# Side-chain chemistry at a nanobody interface with replication factor A protein 3

The starting design is a nanobody that lies against replication factor A protein 3 from Diversisporales, using its framework as well as its three complementarity-determining regions (CDRs). All structures and outcomes here are computed by a structural model, so they are plausible predictions that no experiment has checked.

Target sequence: MSDVINKATPRINSTLLSKYRNEVVRLIGRVKESSKNSAVLEASDKGQIRILLSPETILQANKIVEIIGRVRDDHSLQELNTTNFGEEFDLDLYENAVQVAQKYSKLFF

Starting nanobody: QVQLQESGGGLVQAGGSLRLSCAASGSVGILLLMGWYRQAPGKQRELVAAIDLGGKTSYANSVKGRFTISRDNAANTVYLQMNSLKPEDTAVYYCNVDFVSEEGSLLSYWGQGTQVTVSS

Predicted complex (target, then binder):
């Protein structure tokens, strides 16, 4: 777990899940619903993502969280670590960074 | 290879101030997001503040009005000015930076953390 957190990790939105299948990624989203061992997040681009939660992880609806997790073949995200962002983090700040990174690559590489 | 150098932590009495710094070096490209997170023992890591390349900021409600994030783009450095510190602010504080890879991925890297301890 700590080695995964200490590596450079892609930050993604919902449209990038297929690019990172079976890789560890970071994804921020607002919790839309949560149940035992699973949750649905609304990502920064408004796409919905199913999260497979560790047994000890409890998410609250309407909270914004960042998930470090492994992308599964069905595009669900297996949670490895969760960071609490509260209810008022500006998700557009996050989404803009993802979009700028893609635009920057096209302009310079 | 990216290297992060965090500094500015320590022990301070309640009501006091500290200024955290985090300088990124090495094979950094453009740093888009920079931020500070914290984690107290037995607690979930939480966001404290984030700042984008243009200077737009976002703060956790628990620190608004007391903490200020800023960045020096020429130095690839992010700062956290922490005023009116409370014992509840005691935690390890982590710098996080996001940089753009040649493939257009936004890659995130964590610092090692610096301890902030606020005594009553």
């Amino acid at each position: 777990m700590s080695d995964v957190i200490n590596k450079a990790t892609p930050r993604i939105n919902s449209t990038l899940l297929s690019k990172y299948r079976n890789e560890v990624v970071r994804l921020i989203g607002r919790v839309k619903e949560s149940s035992k061992n699973s949750a649905v997040l609304e990502a920064s681009d408004k796409g919905q993502i199913r999260i497979l939660l560790s047994p000890e992880t409890i998410l609250q609806a309407n909270k914004i969280v960042e998930i470090i997790g492994r992308v599964r073949d069905d595009h669900s995200l297996q949670e490895l670590n969760t960071t609490n962002f509260g209810e008022e983090f500006d998700l557009d700040l996050y989404e803009n960074a993802v979009q700028v990174a893609q635009k920057y690559s096209k302009l310079f590489f | 290879q990216v290297q992060l150098q965090e500094s500015g932590g320590g022990l301070v009495q309640a009501g006091g101030s500290l200024r955290l710094s985090c300088a990124a070096s090495g094979s950094v490209g453009i740093l888009l997001l920079m931020g500070w997170y914290r984690q107290a023992p037995g607690k979930q890591r939480e966001l404290v503040a984030a700042i984008d390349l243009g200077g737009k900021t976002s703060y956790a409600n628990s620190v608004k009005g007391r903490f200020t994030i800023s960045r020096d783009n020429a130095a690839n450095t992010v700062y956290l000015q922490m005023n009116s510190l409370k014992p509840e602010d005691t935690a390890v504080y982590y710098c996080n930076v996001d940089f753009v890879s040649e493939e257009g991925s936004l890659l995130s890297y964590w610092g090692q953390g610096t301890q902030v301890t606020v005594s009553s």

Numbering is sequential along each chain and follows no antibody scheme. Residues belong to the nanobody unless identified as the target's.

In CDR3, L106 and S108 pair their backbones with the target strand from T9 to R11, while D98 forms a salt bridge with target R11. I30, L32, L33, V100 and L106 line the target helix running through L93, A97, A101 and Y104. Framework residues R45 and L47 make backbone hydrogen bonds with target N84, and CDR2 meets the target loop containing F89 and D90.

## CDR2 and the CDR3 loop

The first design is S58W+S108T+Y109H. Originally, S58 touches target F89 and bonds to the target D90 backbone, S108 contacts target T9, R11 and R26, and Y109 rests on target A8. This design scores far below the start. W58 shifts its hydrogen bond to the target E88 backbone, T108 loses the bond to target R11, and H109 only grazes target A8. Bulky or branched replacements may suit the serine sites poorly, though the effects cannot be separated.

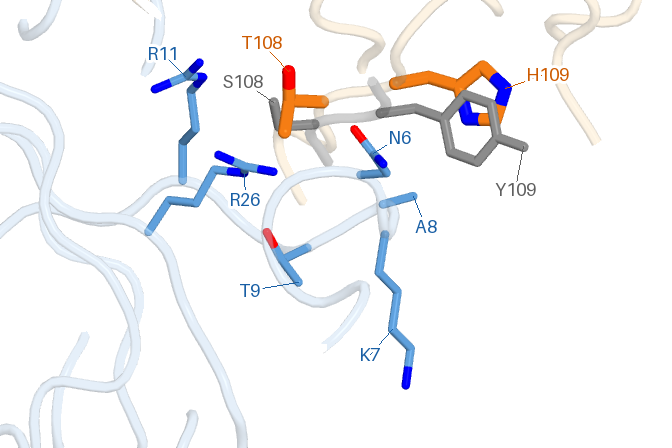
S108T and Y109H near target A8, T9, R11 and R26, with old side chains gray, new ones orange and target residues blue. Throughout, dashed lines are the polar contacts of just the one model drawn; some don't hold up in repeat predictions, and the text doesn't count them.

G29F+K56R+E103R replaces a glycine with no stable contact, a lysine paired with target D90, and a glutamate that brushes target K19 and S105. It is predicted to bind better and becomes the running best. R56 keeps the salt bridge and reaches target L93. R103 bonds to the backbone of target K19, lies against target Y20 and pairs with target E23, while F29 finds no steady partner. The gain plausibly reflects the arginines, whose long side chains offer both charge and packing surface.

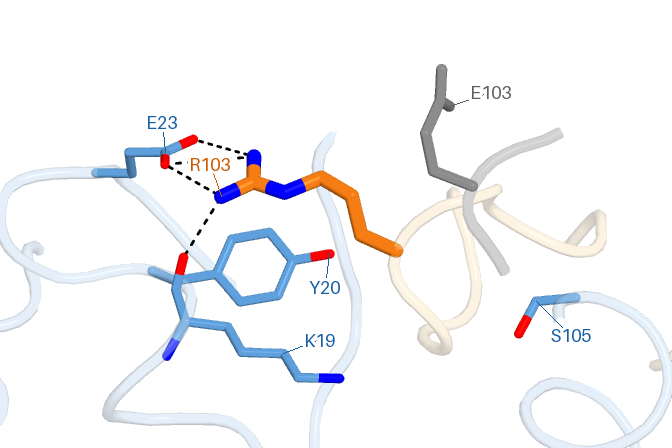
E103R beside target K19, Y20, E23 and S105.

In T57I+D98S+S101D, the outgoing D98 is paired with target R11, whereas T57 only skims target L93, and S101 skims target Y20, S105 and F109. The combination is predicted to weaken binding greatly. S98 holds target R11 by just a hydrogen bond, I57 remains marginal, and D101 has no lasting contact. Removing the countercharge to an interfacial arginine is the likeliest cost.

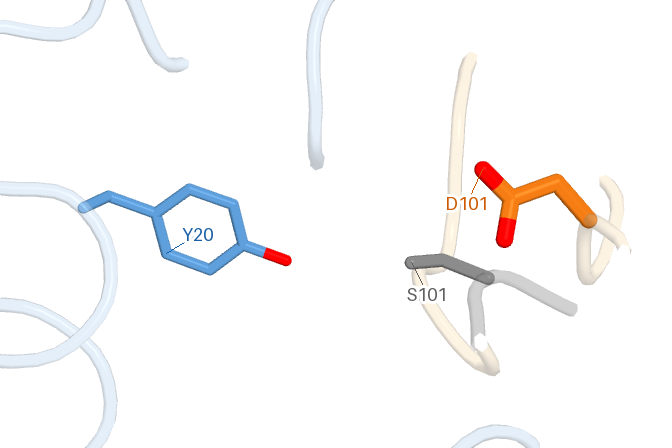
S101D near target Y20.

V100P+S105A alters a valine lying on target A101, Y104 and S105, and a serine hydrogen-bonded to target Y20. The design scores above the running best and replaces it. P100 stays against target A101 and Y104, while A105 gives up the hydrogen bond and nestles against target P10 and Y20. Proline may steady the loop, and a methyl group may suit those two target rings better than a hydroxyl does.

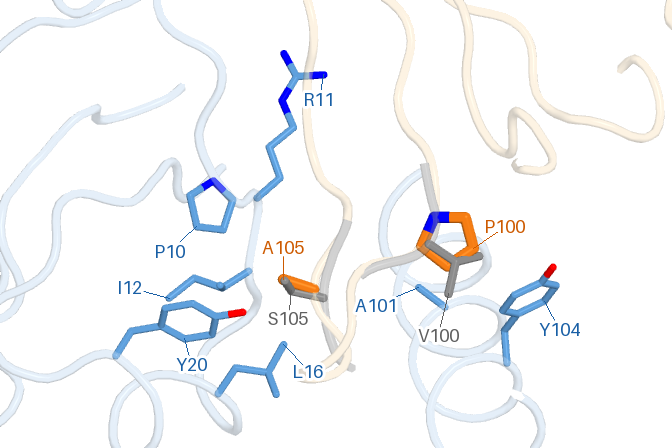
V100P and S105A with target P10, Y20, A101 and Y104.

## The target helix and the CDR3 tip

D52Y+G104L+L106I acts along the helix, where D52 touches target L93, G104 passes lightly over target Q102 and its surroundings, and L106 covers target Y94, A97, V98 and A101. Predicted binding is far worse. Y52 spreads across target F89, D90, L93 and Y94, and L104 reaches target Q102 and K106. However, I106 loses target A97, and L33 leaves target L93 and A97. The added bulk may win contacts by disturbing an existing fit.

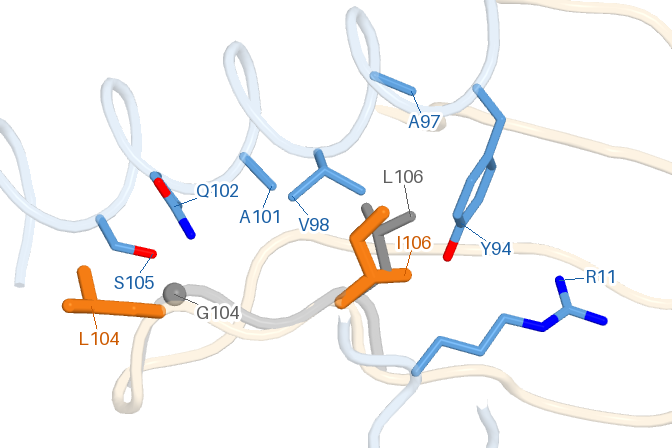
G104L and L106I among target R11, Y94, A97, V98, A101 and Q102.

R56K+A105P changes the arginine on target D90 and L93 and the alanine on target P10 and Y20. It scores below the running best. Both new residues keep the same partners, so the contacts offer little explanation. Proline may constrain the backbone just before L106 pairs with the target strand.

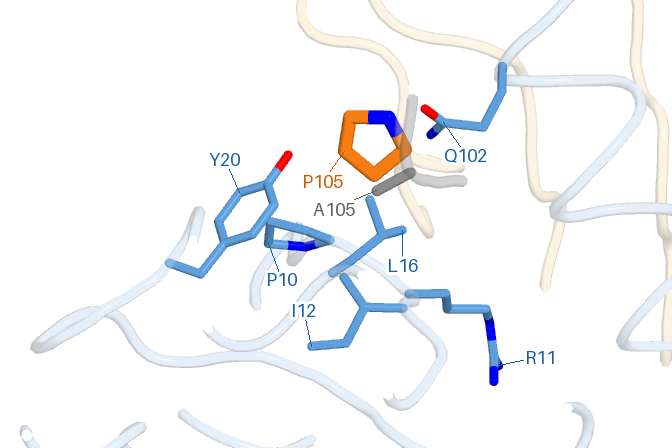
A105P near target P10, R11, L16 and Y20.

R56K+R103L+A105G revisits those positions and also removes the arginine that engages target K19, Y20 and E23. Predicted binding is essentially unchanged, and the running best stays. K56 retains its partners, L103 keeps only target Y20, and G105 makes only glancing contacts. New hydrogen bonds from S101 and the G104 backbone to target Y20 may compensate. The salt bridge to target E23 appears dispensable in this setting.

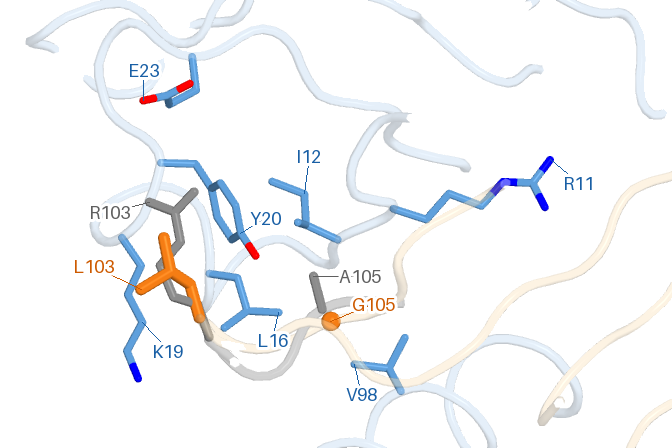
R103L and A105G with target L16, K19, Y20 and E23.

## The target's acidic loop and the interface rim

D52E+S58D+S101E places acidic side chains where D52 meets target L93, S58 meets target F89 and D90, and S101 lies loosely near target Y20. The design scores about level with the running best and is not retained. E52 and D58 preserve the earlier contacts, and E101 bonds to target Y20, but L33 loses target Y94 and A97. Gains and losses may cancel.

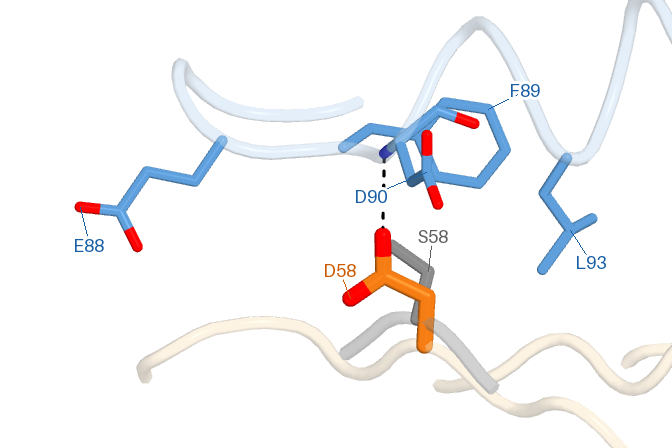
S58D beside target E88, F89, D90 and L93.

With I30G+R56K+R103K, the isoleucine on target Y104 becomes glycine, and the arginines paired with target D90 and E23 become lysines. These substitutions are predicted to weaken binding. Both salt bridges survive, but G30 scarcely reaches target Y104. Lost hydrophobic cover on that ring is a reasonable explanation, although the lysines may contribute.

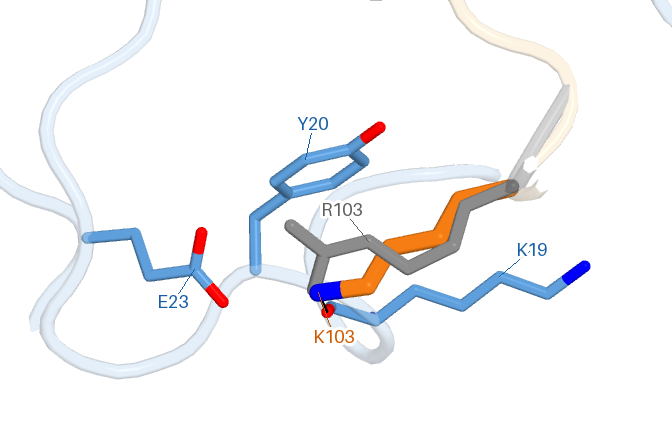
R103K with target K19, Y20 and E23.

Next is D52T+F99Q+L107M. D52 lies against target L93, F99 has no regular partner, and L107 covers target T9 and P10. The design scores above the running best, and all three substitutions are carried forward. Their own contacts are unchanged and do not explain the gain. Elsewhere, F29 settles onto target Y104 and F108, and the E102 backbone bonds to target Y20, suggesting a favorable adjustment of the loops even as L33 loosens.

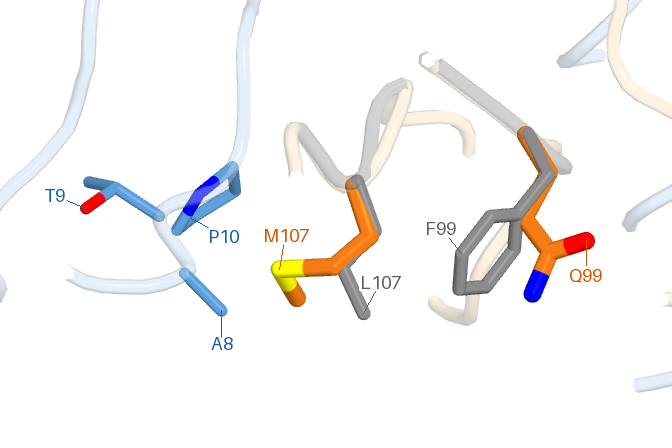
F99Q and L107M shown with target A8, T9 and P10.

## Target R11 and the neighboring hydrophobic surface

I30T+R103K+S108R changes the isoleucine on target Y104, the arginine at target K19, Y20 and E23, and the serine beside target T9 and R11. It is predicted to bind much worse. T30 keeps its contact, and K103 keeps its salt bridge but loses target K19. R108 preserves the backbone pairing while bringing positive charge close to target R11 and R26, making repulsion the most likely cause.

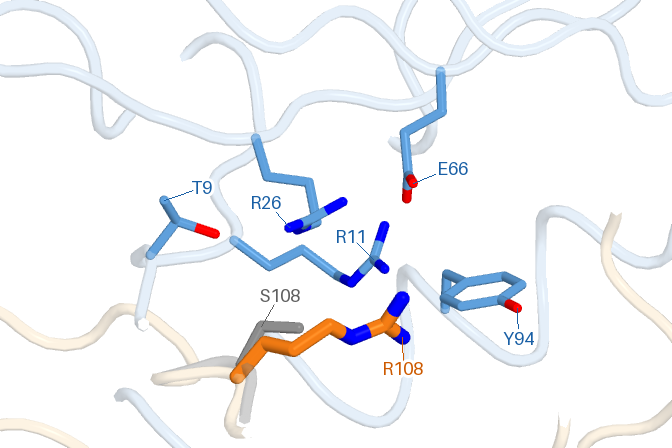
S108R among target T9, R11, R26, E66 and Y94.

A50K+S108K puts lysine at that same serine and at an alanine that just brushes target F89. The result falls far below the running best, and the model cannot place the nanobody reliably. Repulsion near target R11 would fit the preceding design, but a long, charged residue beside target F89 could also be costly.

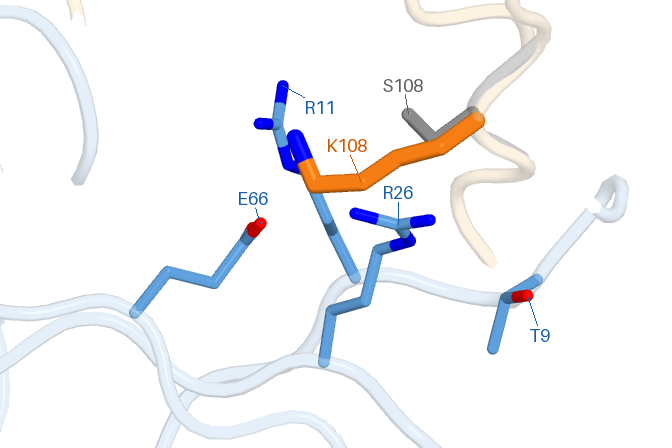
S108K laid onto the earlier design's pose, with target T9, R11, R26 and E66.

L33I+L106M exchanges two leucines, the first lightly touching target L93 and Y94 and the second seated on target A97, V98 and A101. Binding is predicted to be about the same, so the running best stands. I33 engages target L93, Y94 and A97, while M106 keeps the backbone bond to target R11 and trades target V98 for target Y94. This surface seems to accept some variation in hydrophobic shape.

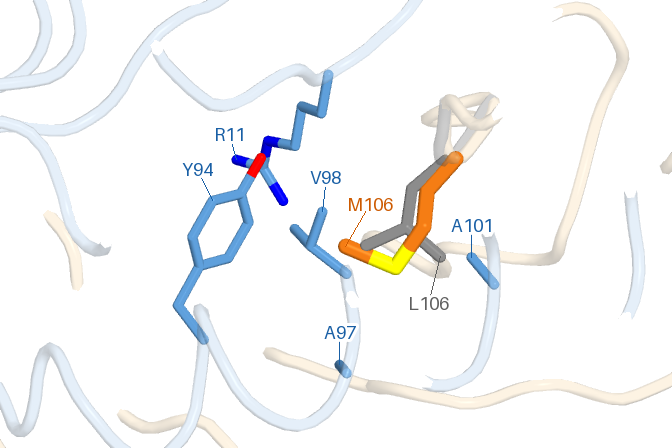
L106M with target R11, Y94, A97, V98 and A101.

I30M+E102M+L106D also replaces the leucine on the helix, together with the isoleucine on target Y104 and the glutamate whose backbone bonds to target Y20. A large weakening of binding is predicted, with no dependable arrangement from which to read contacts. Burying aspartate against target A97, V98 and A101 is the probable penalty, since they cannot replace the water that stabilizes its charge.

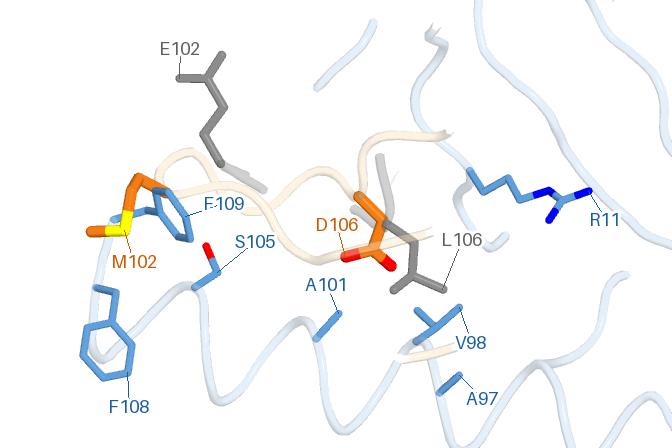
E102M and L106D laid onto the earlier design's pose, with target R11, A97, V98, A101 and F109.

## Contacts around target F89 and the T9 strand

In S58I+D98M+A105G, the original residues contact target F89 and D90, target R11, and target P10 and Y20, respectively. The design scores far below the running best, and its placement is uncertain. Because A105G appeared earlier in a neutral combination, suspicion falls mainly on the lost charge at 98 or the branched side chain at 58.

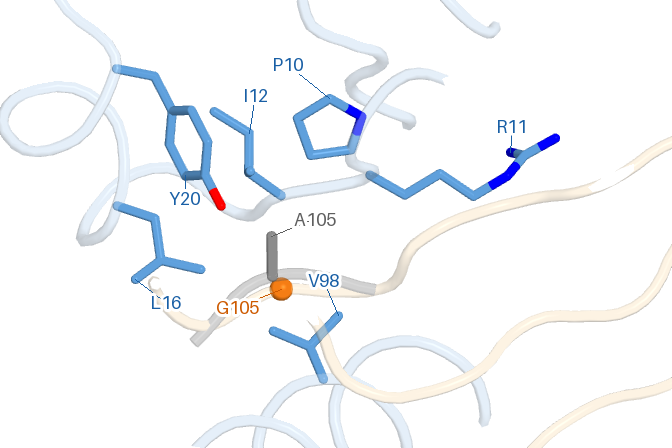
A105G near target P10, R11, L16 and Y20.

I30L+S58R+S108V alters the isoleucine on target Y104 and the serines beside target F89 and R11. Much worse binding is predicted. L30 holds its contact, and V108 retains the backbone pairing while touching target R11 and R26. R58 gains a salt bridge to target D90 but loses the bond to its backbone and the contact with target F89. The new charge pair may not repay the loss of a close fit at the serine sites.

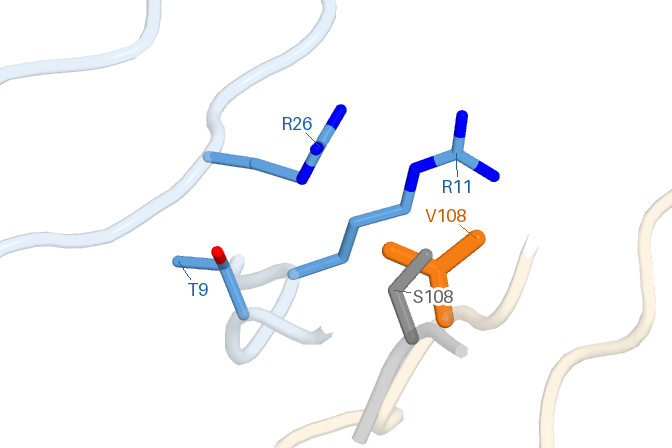
S108V beside target T9, R11 and R26.

L33E+T57Y+D98E changes two residues lying loosely near target L93 and lengthens the acid paired with target R11. It scores far below the running best. E98 keeps the salt bridge, neither E33 nor Y57 makes stable contact, and framework contacts with target T83 and N84 thin out. A charge facing the hydrophobic helix, or a longer acid shifting the nanobody, could be responsible.

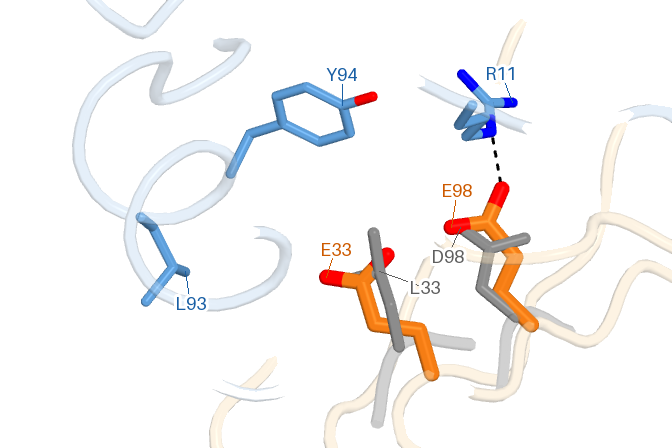
L33E and D98E with target R11, L93 and Y94.

S58W+G104Q+A105L enlarges the serine at target F89 and D90, the glycine whose backbone bonds to target S105, and the alanine on target P10 and Y20. It is predicted to weaken binding sharply. W58 touches target F89, D90 and L93, Q104 meets target Q102 and S105, and L105 keeps the alanine's partners. Yet hydrogen bonds from nanobody positions 58, 61, 102 and 104 disappear, suggesting that extra volume disrupts close polar contacts.

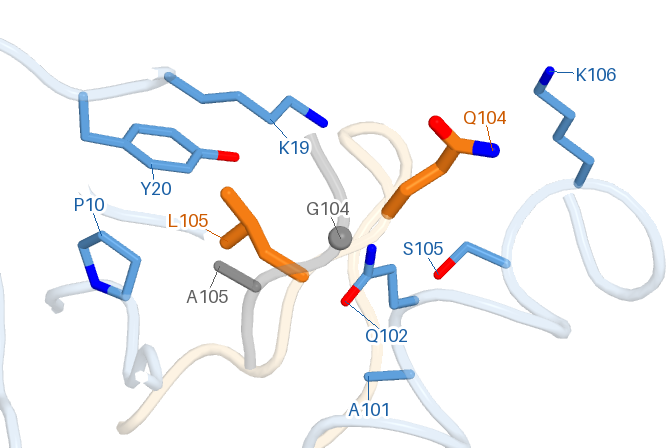
G104Q and A105L among target P10, Y20, Q102 and S105.

## The whole interface

The best design overall carries G29F+D52T+K56R+F99Q+V100P+E103R+S105A+L107M. It is predicted to bind far better than the start, with a confidently modelled interface. Its substitutions arrived in groups, so none can be credited alone.

Final nanobody: QVQLQESGGGLVQAGGSLRLSCAASGSVFILLLMGWYRQAPGKQRELVAAITLGGRTSYANSVKGRFTISRDNAANTVYLQMNSLKPEDTAVYYCNVDQPSERGALMSYWGQGTQVTVSS

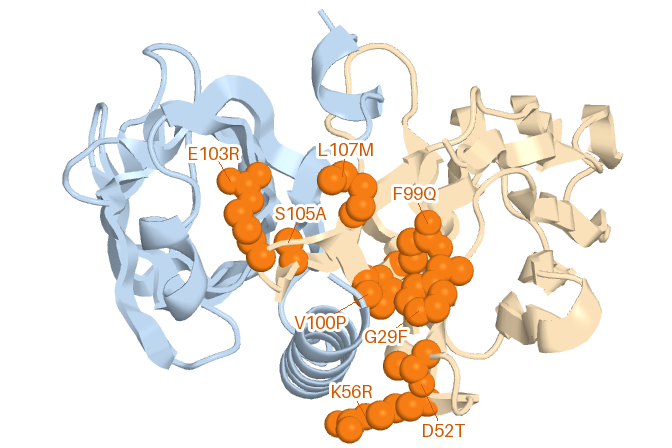
The final complex, with the target pale blue, the nanobody pale orange and side chains that differ from the start as orange spheres.

The predictions favor a binder that pairs its backbone with target T9, R11 and N84 and complements target R11 with aspartate at 98 and a small serine at 108. Along the target helix, they favor leucine or methionine at 106, proline at 100, and hydrophobic residues at 29, 30 and 33. Near target F89, D90 and L93, the preferred combination is threonine at 52, a basic residue at 56 and a compact hydrogen-bonding residue, serine or aspartate, at 58. The CDR3 tip does well with R103, G104 and A105, followed by M107 over target T9 and P10, although position 103 allows some latitude.

The disfavored combinations place positive charge at 108, put acids at the hydrophobic positions 33 or 106, remove the acid at 98, strip the side chain from 30, or add substantial bulk at 50, 52, 58, 104 or 105. Against this target, the predictions reward matching charge and close fit more consistently than added contact surface.